Interviewer: The target is a DRTGG domain-containing protein from a Clostridiales bacterium: MRTVSEIIEAMNLNVLTEVYRPDAEVKKGYAGDMLSHVMAHLESSECWFTILNSINVIAVASLNECPLVILTEGVVLQDPVVEKAKDEEICVCNTDMDTYTACAVLNGIMETMEA

The starting minibinder is: GLEEELKRFKDSLEPIVLEELKQELERSDDPEKTLEKKLAIVRPILRKAGLKYIRKAKSEEEAGRIIQLAAKYYREIKKKLEEIAEEYQ

The two are predicted to dock like this:
């Protein structure tokens, strides 16, 4: 289990909004790009890997109390989406890694720390 | 439509949860914890209501609007619950 701030540092993520809950604990990642499915299954102890960058990402993250959204494949947010994420206090980062690689890196970090 | 149904649900839910919080705060030694417990109940209710209606949506645009409304309604109720809890500090 790692905090949001530890994951951002260990994965060298670029923060697109702000780190609102640096000490929030993350147990694992959740990867998905179907908003209704993510909304049904994403737990508040999971960081969310997605290539989506719409304002709907912010709404799903807010409803699910997601502690960290990680946009993969270098996806960025448009300014209105950044402002909404700040209003809802949603931490969004990105990485150039694809989703599979990013998930594998996180899993490796989690396994190393559990040992 | 689905958006109007979600609004009616929110309008029926809001006064119930506000009154419940007031009653719980009158019995509480810890307003912050009492608020946190109420928020933990309300959030899933609005998430599940949003899910119910996005499954009926006929387009991605309609589903997106419903998701946005569910999040907006949660934030509005949360803000009112926070304001009530501040009066009991």
């Amino acid at each position: 289990m790692r905090t949001v701030s530890e994951i951002i540092e260990a994965m060298n993520l670029n923060v697109l909004t702000e780190v609102y809950r640096p000490d929030a604990e993350v147990k694992k990642g959740y990867a998905g790009d179907m908003l209704s499915h993510v909304m049904a299954h994403l737990e508040s102890s999971e960081c969310w890997f997605t290539i989506l960058n719409s304002i709907n990402v912010i709404a799903v993250a807010s409803l699910n109390e997601c502690p960290l959204v990680i946009l993969t494949e270098g996806v960025v947010l448009q300014d209105p989406v950044v402002e909404k994420a700040k209003d809802e206090e949603i931490c969004v980062c990105n990485t150039d890694m694809d989703t599979y690689t990013a998930c594998a890196v996180l899993n490796g970090i989690m396994e190393t720390m559990e040992a | 439509g689905l958006e109007e149904e979600l609004k009616r649900f929110k309008d029926s839910l809001e006064p119930i949860v506000l009154e419940e919080l007031k009653q719980e705060l009158e019995r509480s030694d810890d307003p912050e914890k009492t608020l946190e417990k109420k928020l933990a109940i309300v959030r899933p209710i609005l998430r599940k209501a949003g899910l119910k209606y996005i499954r009926k949506a006929k387009s991605e645009e309609e589903a997106g609007r419903i998701i946005q409304l569910a999040a907006k309604y949660y934030r509005e109720i949360k803000k009112k619950l926070e304001e009530i809890a501040e009066e009991y500090q």

Designer: Every structure and binding outcome here is predicted by a computer model, not measured.

Interviewer: What does I54W do? Ile54, in the binder's second helix, lies against the target's Ser36 and Met39.

Designer: It is predicted to be very harmful. The model can no longer place the binder with confidence, so there are no reliable contacts to read. Tryptophan's double ring may be too large for a space that suits isoleucine.

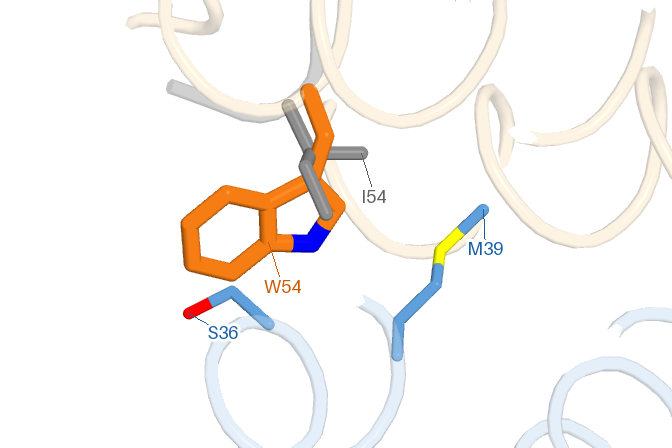
The I54W edit beside target Ser36 and Met39, with the old side chain in gray, the new one in orange and target residues in blue. These views use one predicted model apiece and draw its polar contacts as dashes; only those that persist from model to model count as bonds in the text.

Interviewer: And I67W? Ile67, in the binder's third helix, rests on target Leu35.

Designer: This too is predicted to be very harmful, leaving the binding arrangement uncertain. A greasy side chain should suit a neighboring leucine, but a broad, rigid ring probably cannot fit between the two proteins here.

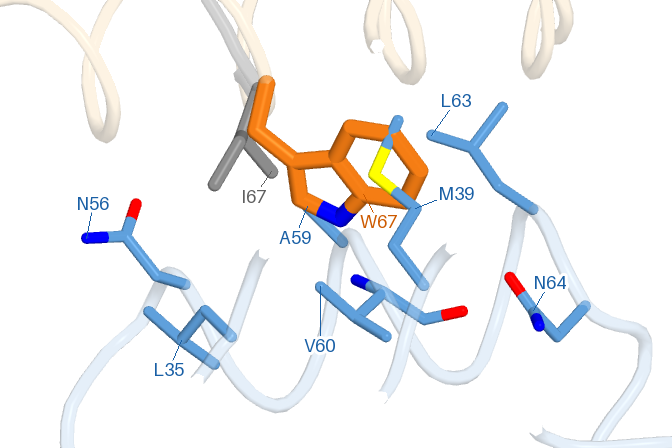
The I67W variant laid onto the earlier design's pose, near target Leu35, Met39, Asn56, Ala59, Val60, Leu63 and Asn64.

Interviewer: What about G64A, where the binder's third-helix glycine just grazes target Asn56?

Designer: It is predicted to be harmless, with no real gain. Alanine grazes Asn56 too, while binder Ile54 loses touch with target Ser36. There seems to be room for a methyl group but little for it to do. The starting design remains the best design so far.

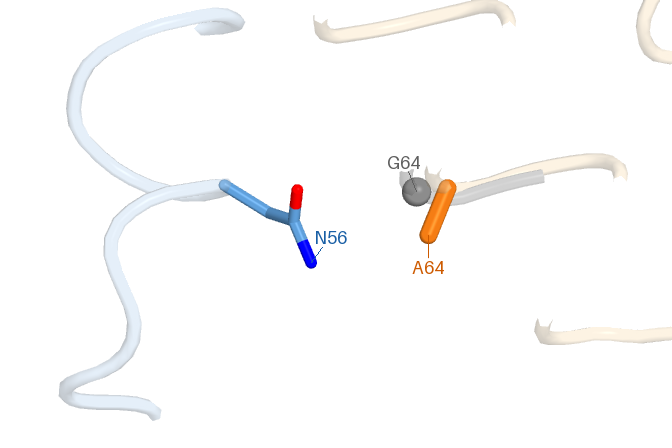
The G64A edit next to target Asn56.

Interviewer: How does I54H fare, replacing the binder isoleucine that meets target Ser36 and Met39?

Designer: The predicted effect is very harmful, and no dependable complex emerges. Histidine is smaller than tryptophan, so size may not be the whole problem. Both have flat rings with a polar nitrogen, which suggests this spot prefers an aliphatic side chain against the methionine.

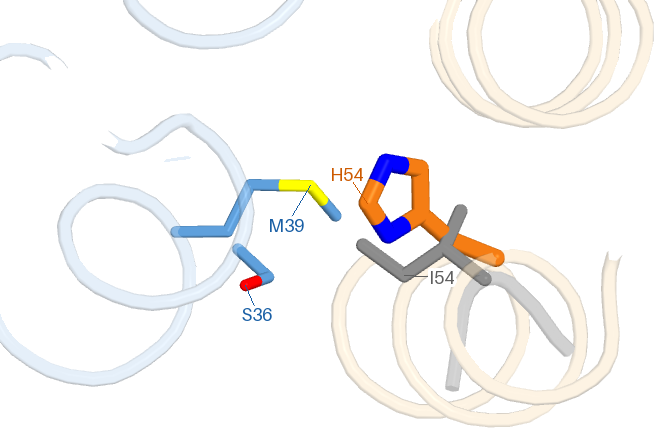
The I54H edit with target Ser36 and Met39.

Interviewer: What happens with Y74F? Binder Tyr74, in the third helix, only brushes target Leu63.

Designer: That is predicted to be helpful, and the variant becomes the best design so far. Phenylalanine still only brushes Leu63, and binder Ile54 slips off target Ser36, so the contacts don't explain the gain. The edit removes just a hydroxyl, which may have been poorly accommodated in greasy surroundings.

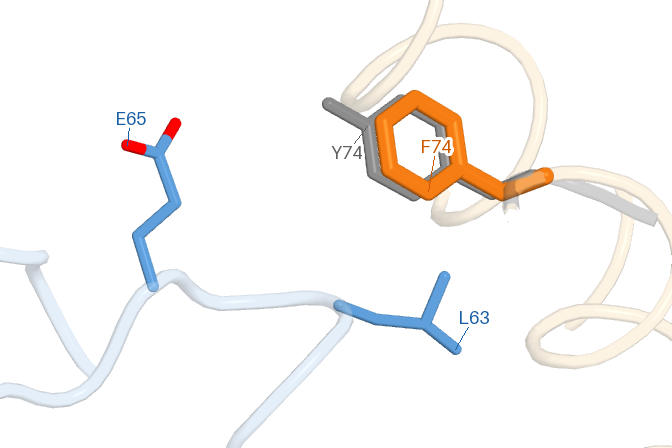
The Y74F edit near target Leu63 and Glu65.

Interviewer: With Phe74 in place, what does R47Q do? Arg47, in the binder's second helix, hydrogen-bonds to the backbone of target Met39 and lies along Met39, Leu63 and Asn64.

Designer: It is predicted to be harmful. Glutamine keeps Leu63 and hydrogen-bonds to Asn64, but lets go of Met39 entirely. Binder Arg43 gains a hydrogen bond to the target's Leu63 backbone, while binder Ala71 loses contact with that leucine. Arginine's reach probably lets it bridge target residues that glutamine cannot span.

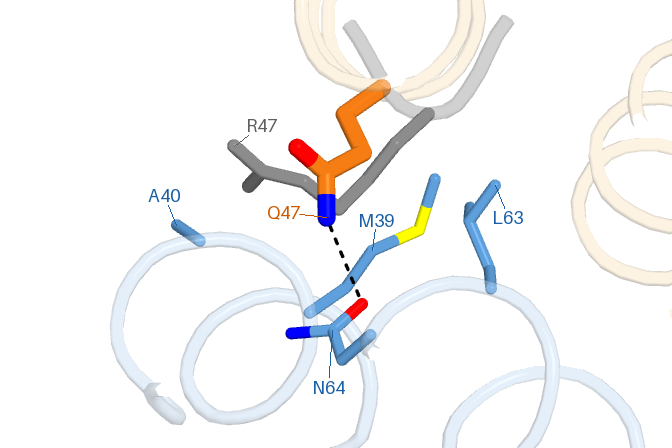
The R47Q edit among target Met39, Ala40, Leu63 and Asn64.

Interviewer: And R47N, at that same binder arginine bridging target Met39, Leu63 and Asn64?

Designer: Here the prediction is very harmful, with no trustworthy placement of the binder. Asparagine has glutamine's amide on a chain one carbon shorter. The decline from arginine to glutamine to asparagine fits a need for length, although the positive charge could matter as well.

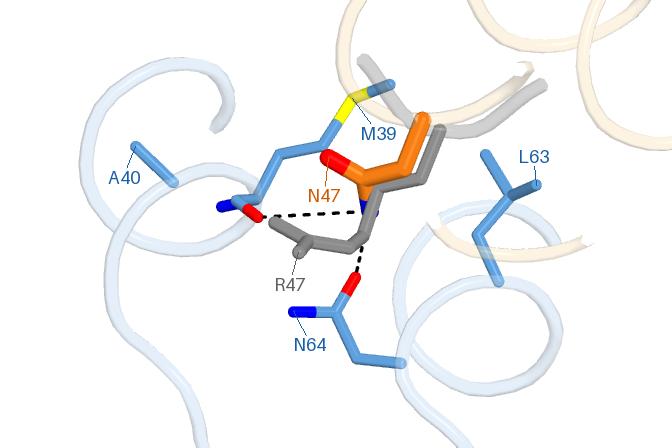
The R47N edit among target Met39, Ala40, Leu63 and Asn64.

Interviewer: What about Q68K? Gln68, in the binder's third helix, hydrogen-bonds to target Asn56 and the backbone of target Ile55.

Designer: The edit is predicted to be harmful. Lysine makes only glancing contact with target Ile55, Asn56 and Ala59, and the hydrogen bonds disappear. An amide can both donate and accept hydrogen bonds, whereas lysine's charged tip only donates, which likely makes it a poorer match.

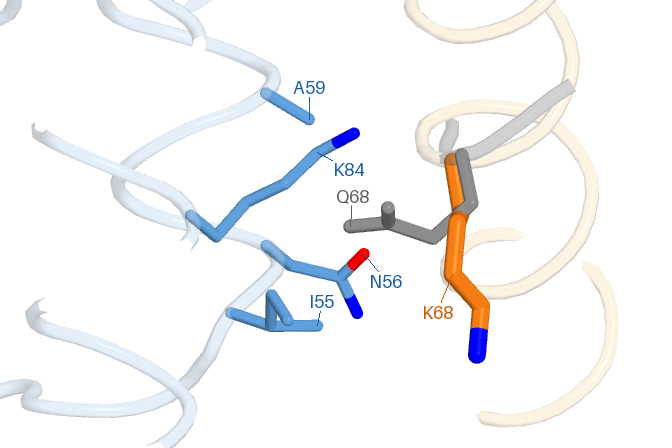
The Q68K edit near target Ile55, Asn56, Ala59 and Lys84.

Interviewer: In the binder's second helix, Gly50 scarcely reaches target Met39. How does G50I turn out?

Designer: It is predicted to be harmful. Isoleucine does settle against target Met39 and Leu63. Binder Ile54 also regains target Ser36, and binder Glu60 hydrogen-bonds to Ser36 and the target's Leu35 backbone. But binder Arg43 and Arg47 both lose their packing against Leu63. The added bulk may displace interactions worth more than those it creates.

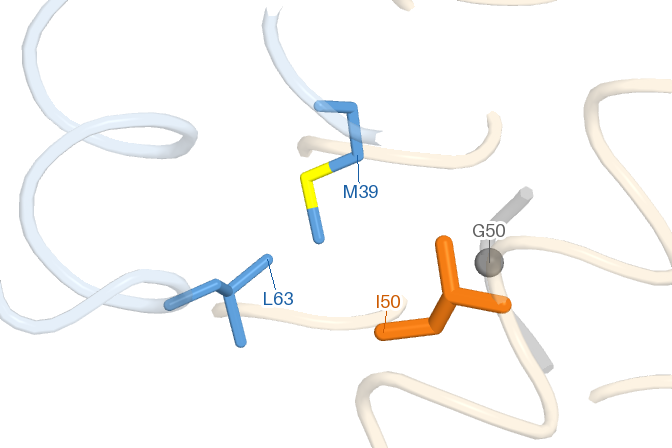
The G50I edit beside target Met39 and Leu63.

Interviewer: And L51I? Leu51, also in the binder's second helix, sits against target Ser36, Met39 and Ala40.

Designer: This swap is predicted to be harmful. Isoleucine keeps Met39 and Ala40 but loses Ser36, which binder Ile54 picks up. The two side chains are the same size, so shape is the likely issue: isoleucine branches closer to the backbone and is somewhat less suited to a helix.

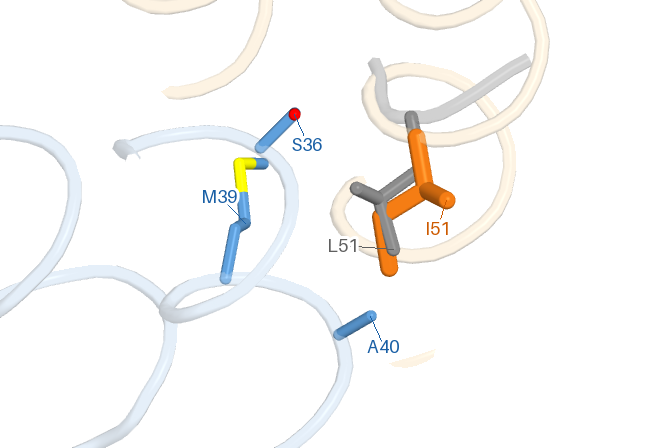
The L51I edit with target Ser36, Met39 and Ala40.

Interviewer: What does A71I do? The binder's Ala71, in the third helix, nestles against target Ala59 and Leu63.

Designer: The predicted result is harmful. Isoleucine retains those neighbors and reaches target Glu88, and binder Ile54 again touches target Ser36. Alanine probably lets the helices approach closely, while isoleucine may crowd them and puts a greasy group beside a charged one.

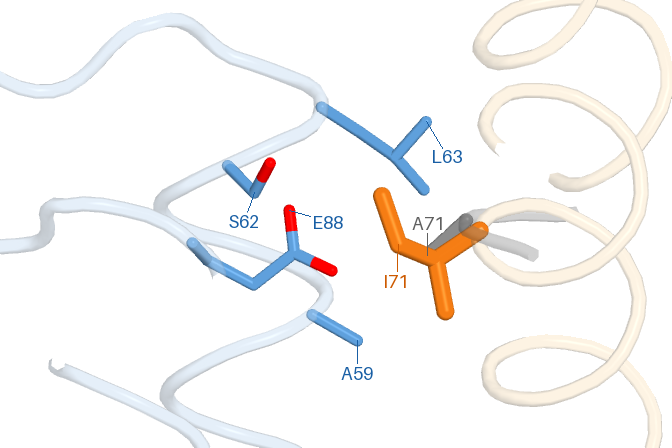
The A71I edit near target Ala59, Ser62, Leu63 and Glu88.

Interviewer: How about L51F, changing the binder leucine that covers target Ser36, Met39 and Ala40?

Designer: It is predicted to be very harmful, and the model cannot settle on how the proteins meet. Phenylalanine is hydrophobic, but larger and flatter. Together with the isoleucine result, this suggests that the patch selects for leucine's particular shape.

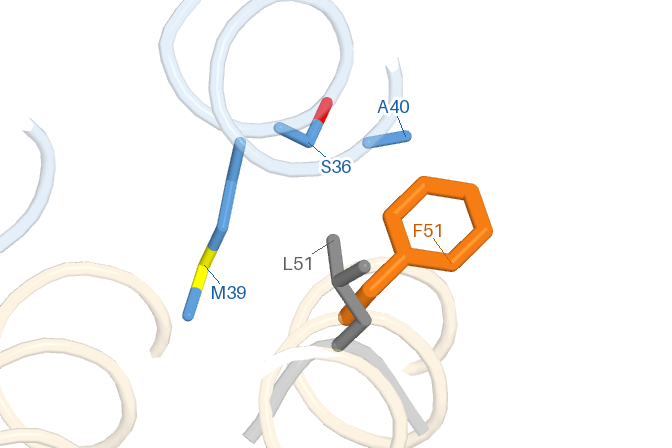
The L51F edit with target Ser36, Met39 and Ala40.

Interviewer: What happens with R43I? Arg43, in the binder's second helix, forms a salt bridge with target Glu65, hydrogen-bonds to the target's Ser62 backbone and leans on Leu63 and Glu65.

Designer: That is predicted to be very harmful, leaving no reliable complex. Isoleucine might suit Leu63, but its side chain can form neither the salt bridge nor the hydrogen bond. Those polar links probably help anchor the binder where the target's helix gives way to a loop.

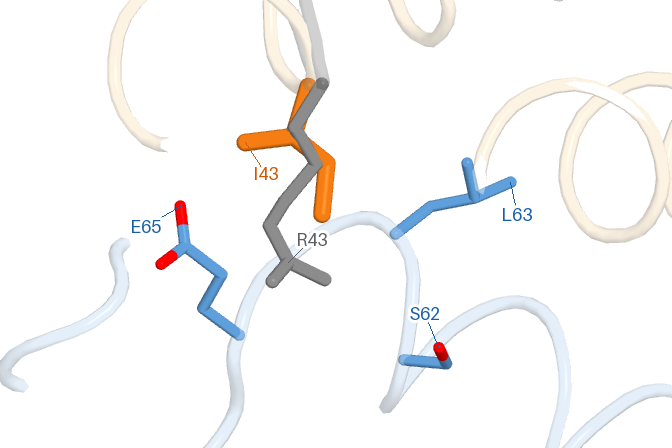
The R43I edit near target Ser62, Leu63 and Glu65.

Interviewer: And I67M, at the binder isoleucine resting on target Leu35?

Designer: It is predicted to be helpful, so Met67 joins Phe74 in the best design so far. Methionine keeps Leu35 and extends to target Ser36 and Asn56, while binder Ala70 now meets target Leu63. A slender, flexible chain can presumably follow a space that branched isoleucine underfills and rigid tryptophan cannot enter.

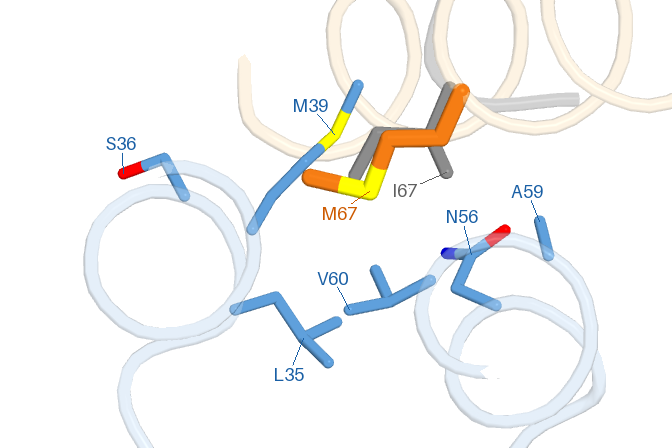
The I67M edit among target Leu35, Ser36, Met39, Asn56, Ala59 and Val60.

Interviewer: On that design, what does R43F do? Binder Arg43 still engages target Ser62, Leu63 and Glu65.

Designer: The prediction is very harmful, with the binder's position unresolved. Phenylalanine offers more surface than isoleucine, but likewise has no charge or hydrogen-bonding group. Both results point to a need for arginine's polar tip opposite the glutamate.

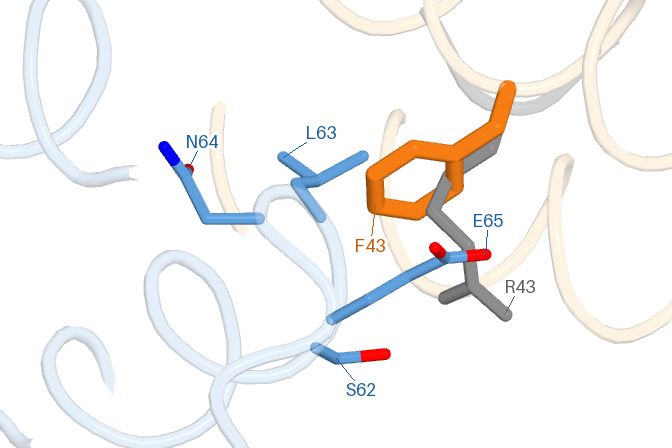
The R43F edit near target Ser62, Leu63, Asn64 and Glu65.

Interviewer: What about R55E? Binder Arg55, in the second helix, has no lasting contact with the target.

Designer: This is predicted to be helpful, and Glu55 is carried into the best design so far. The glutamate has no consistent target partner either, though binder Arg75, in the third helix, now lies closely against target Glu88. The charge reversal might act indirectly, perhaps by easing repulsion among the binder's nearby lysines and arginines, but the contacts don't establish a cause.

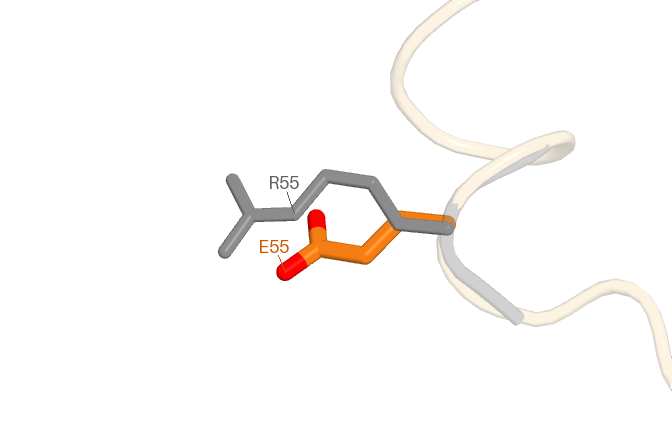
The R55E edit, with no target residue close enough to be drawn.

Interviewer: And E86R? Glu86, late in the binder's third helix, also makes no regular contact with the target.

Designer: It is predicted to be harmless, leaving things about where they were. Arginine stays clear of the target too, and either residue probably suits an exposed helical site. The best design so far keeps Glu86.

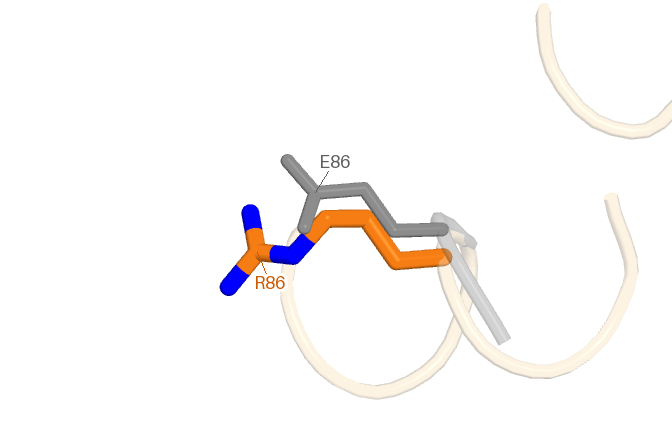
The E86R edit, with no target residue near enough to show.

Interviewer: What does F74Y do? In the current design, binder Phe74 has no persistent target contact.

Designer: Restoring tyrosine is predicted to be very harmful. It skims target Leu63, and binder Arg43 shifts its hydrogen bond from the target's Ser62 backbone to that of Leu63. Binder Arg47 loses target Asn64, and binder Met67 loses target Ser36. This agrees with the earlier preference for phenylalanine and suggests that the hydroxyl unsettles neighboring interface residues.

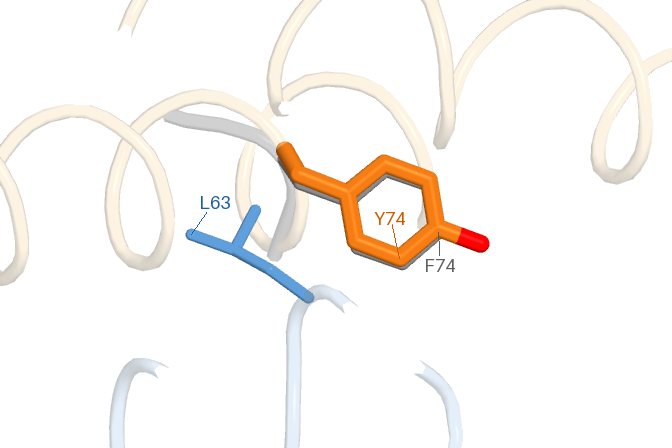
The F74Y edit beside target Leu63.

Interviewer: How does K37E fare? Lys37, in the binder's second helix, sits away from the target.

Designer: The edit is predicted to be harmless, with no clear benefit, and is not kept. Glutamate finds no target partner either. It makes the same change in charge as R55E, so simply making the binder more negative does not seem to be enough.

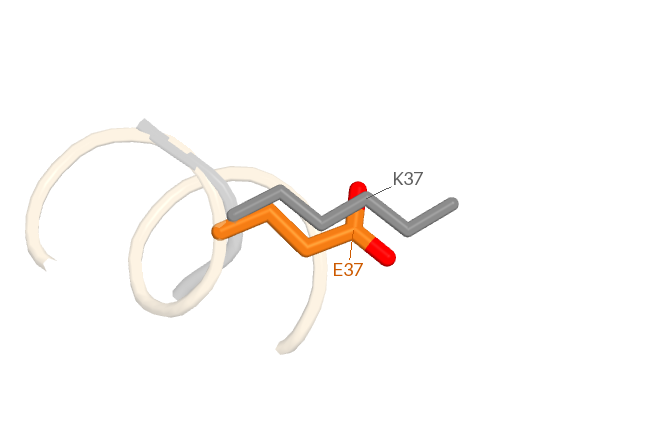
The K37E edit, with no target residue within drawing range.

Interviewer: Which design is best overall?

Designer: The one carrying Y74F+I67M+R55E. It is predicted to be far better than the start and has a confidently modelled interface. Its sequence is: GLEEELKRFKDSLEPIVLEELKQELERSDDPEKTLEKKLAIVRPILRKAGLKYIEKAKSEEEAGRIMQLAAKYFREIKKKLEEIAEEYQ

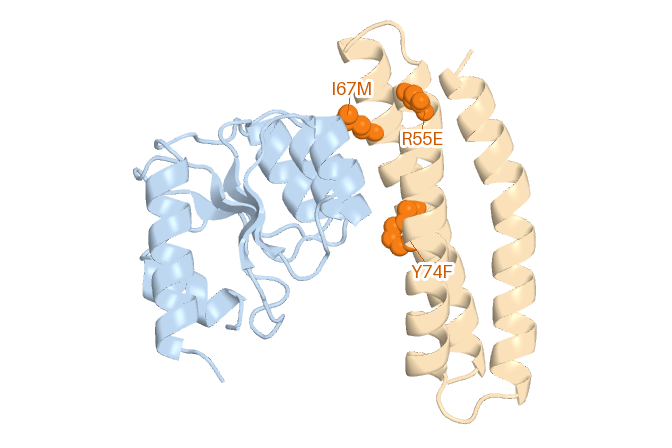
The whole final complex, with the target in pale blue, the binder in pale orange and the side chains that differ from the start as orange spheres.

Interviewer: What does this target want from a binder?

Designer: The predictions favor two helices laid over a largely hydrophobic patch made of target Leu35, Met39, Ala40, Ala59 and Leu63. On the binder, they favor leucine at 51 and isoleucine at 54 against Met39, and flexible methionine at 67 reaching Leu35, Ser36 and Asn56. Small residues fit near Leu63: glycine at 50 and alanine at 71 are preferred to isoleucine, and Ala70 adds an untested contact.

Around that patch, they favor polar side chains with the right reach. Binder Arg43 pairs with target Glu65 and the Ser62 backbone, binder Arg47 bonds to the target's Met39 backbone, and binder Gln68 bonds to target Asn56. Binder Arg75 forms a salt bridge with target Glu88 despite the like charge of target Lys84 nearby, though no edit tests it. Phenylalanine at binder position 74 and glutamate at 55 are favored without consistently touching the target.

The predictions argue against the rings tried at binder positions 51, 54 and 67, greasy replacements for Arg43, shorter side chains at 47, lysine at 68 and a hydroxyl on the ring at 74. They also discourage adding bulk merely to gain contacts, since the shape and chemistry of each fit appear to matter more.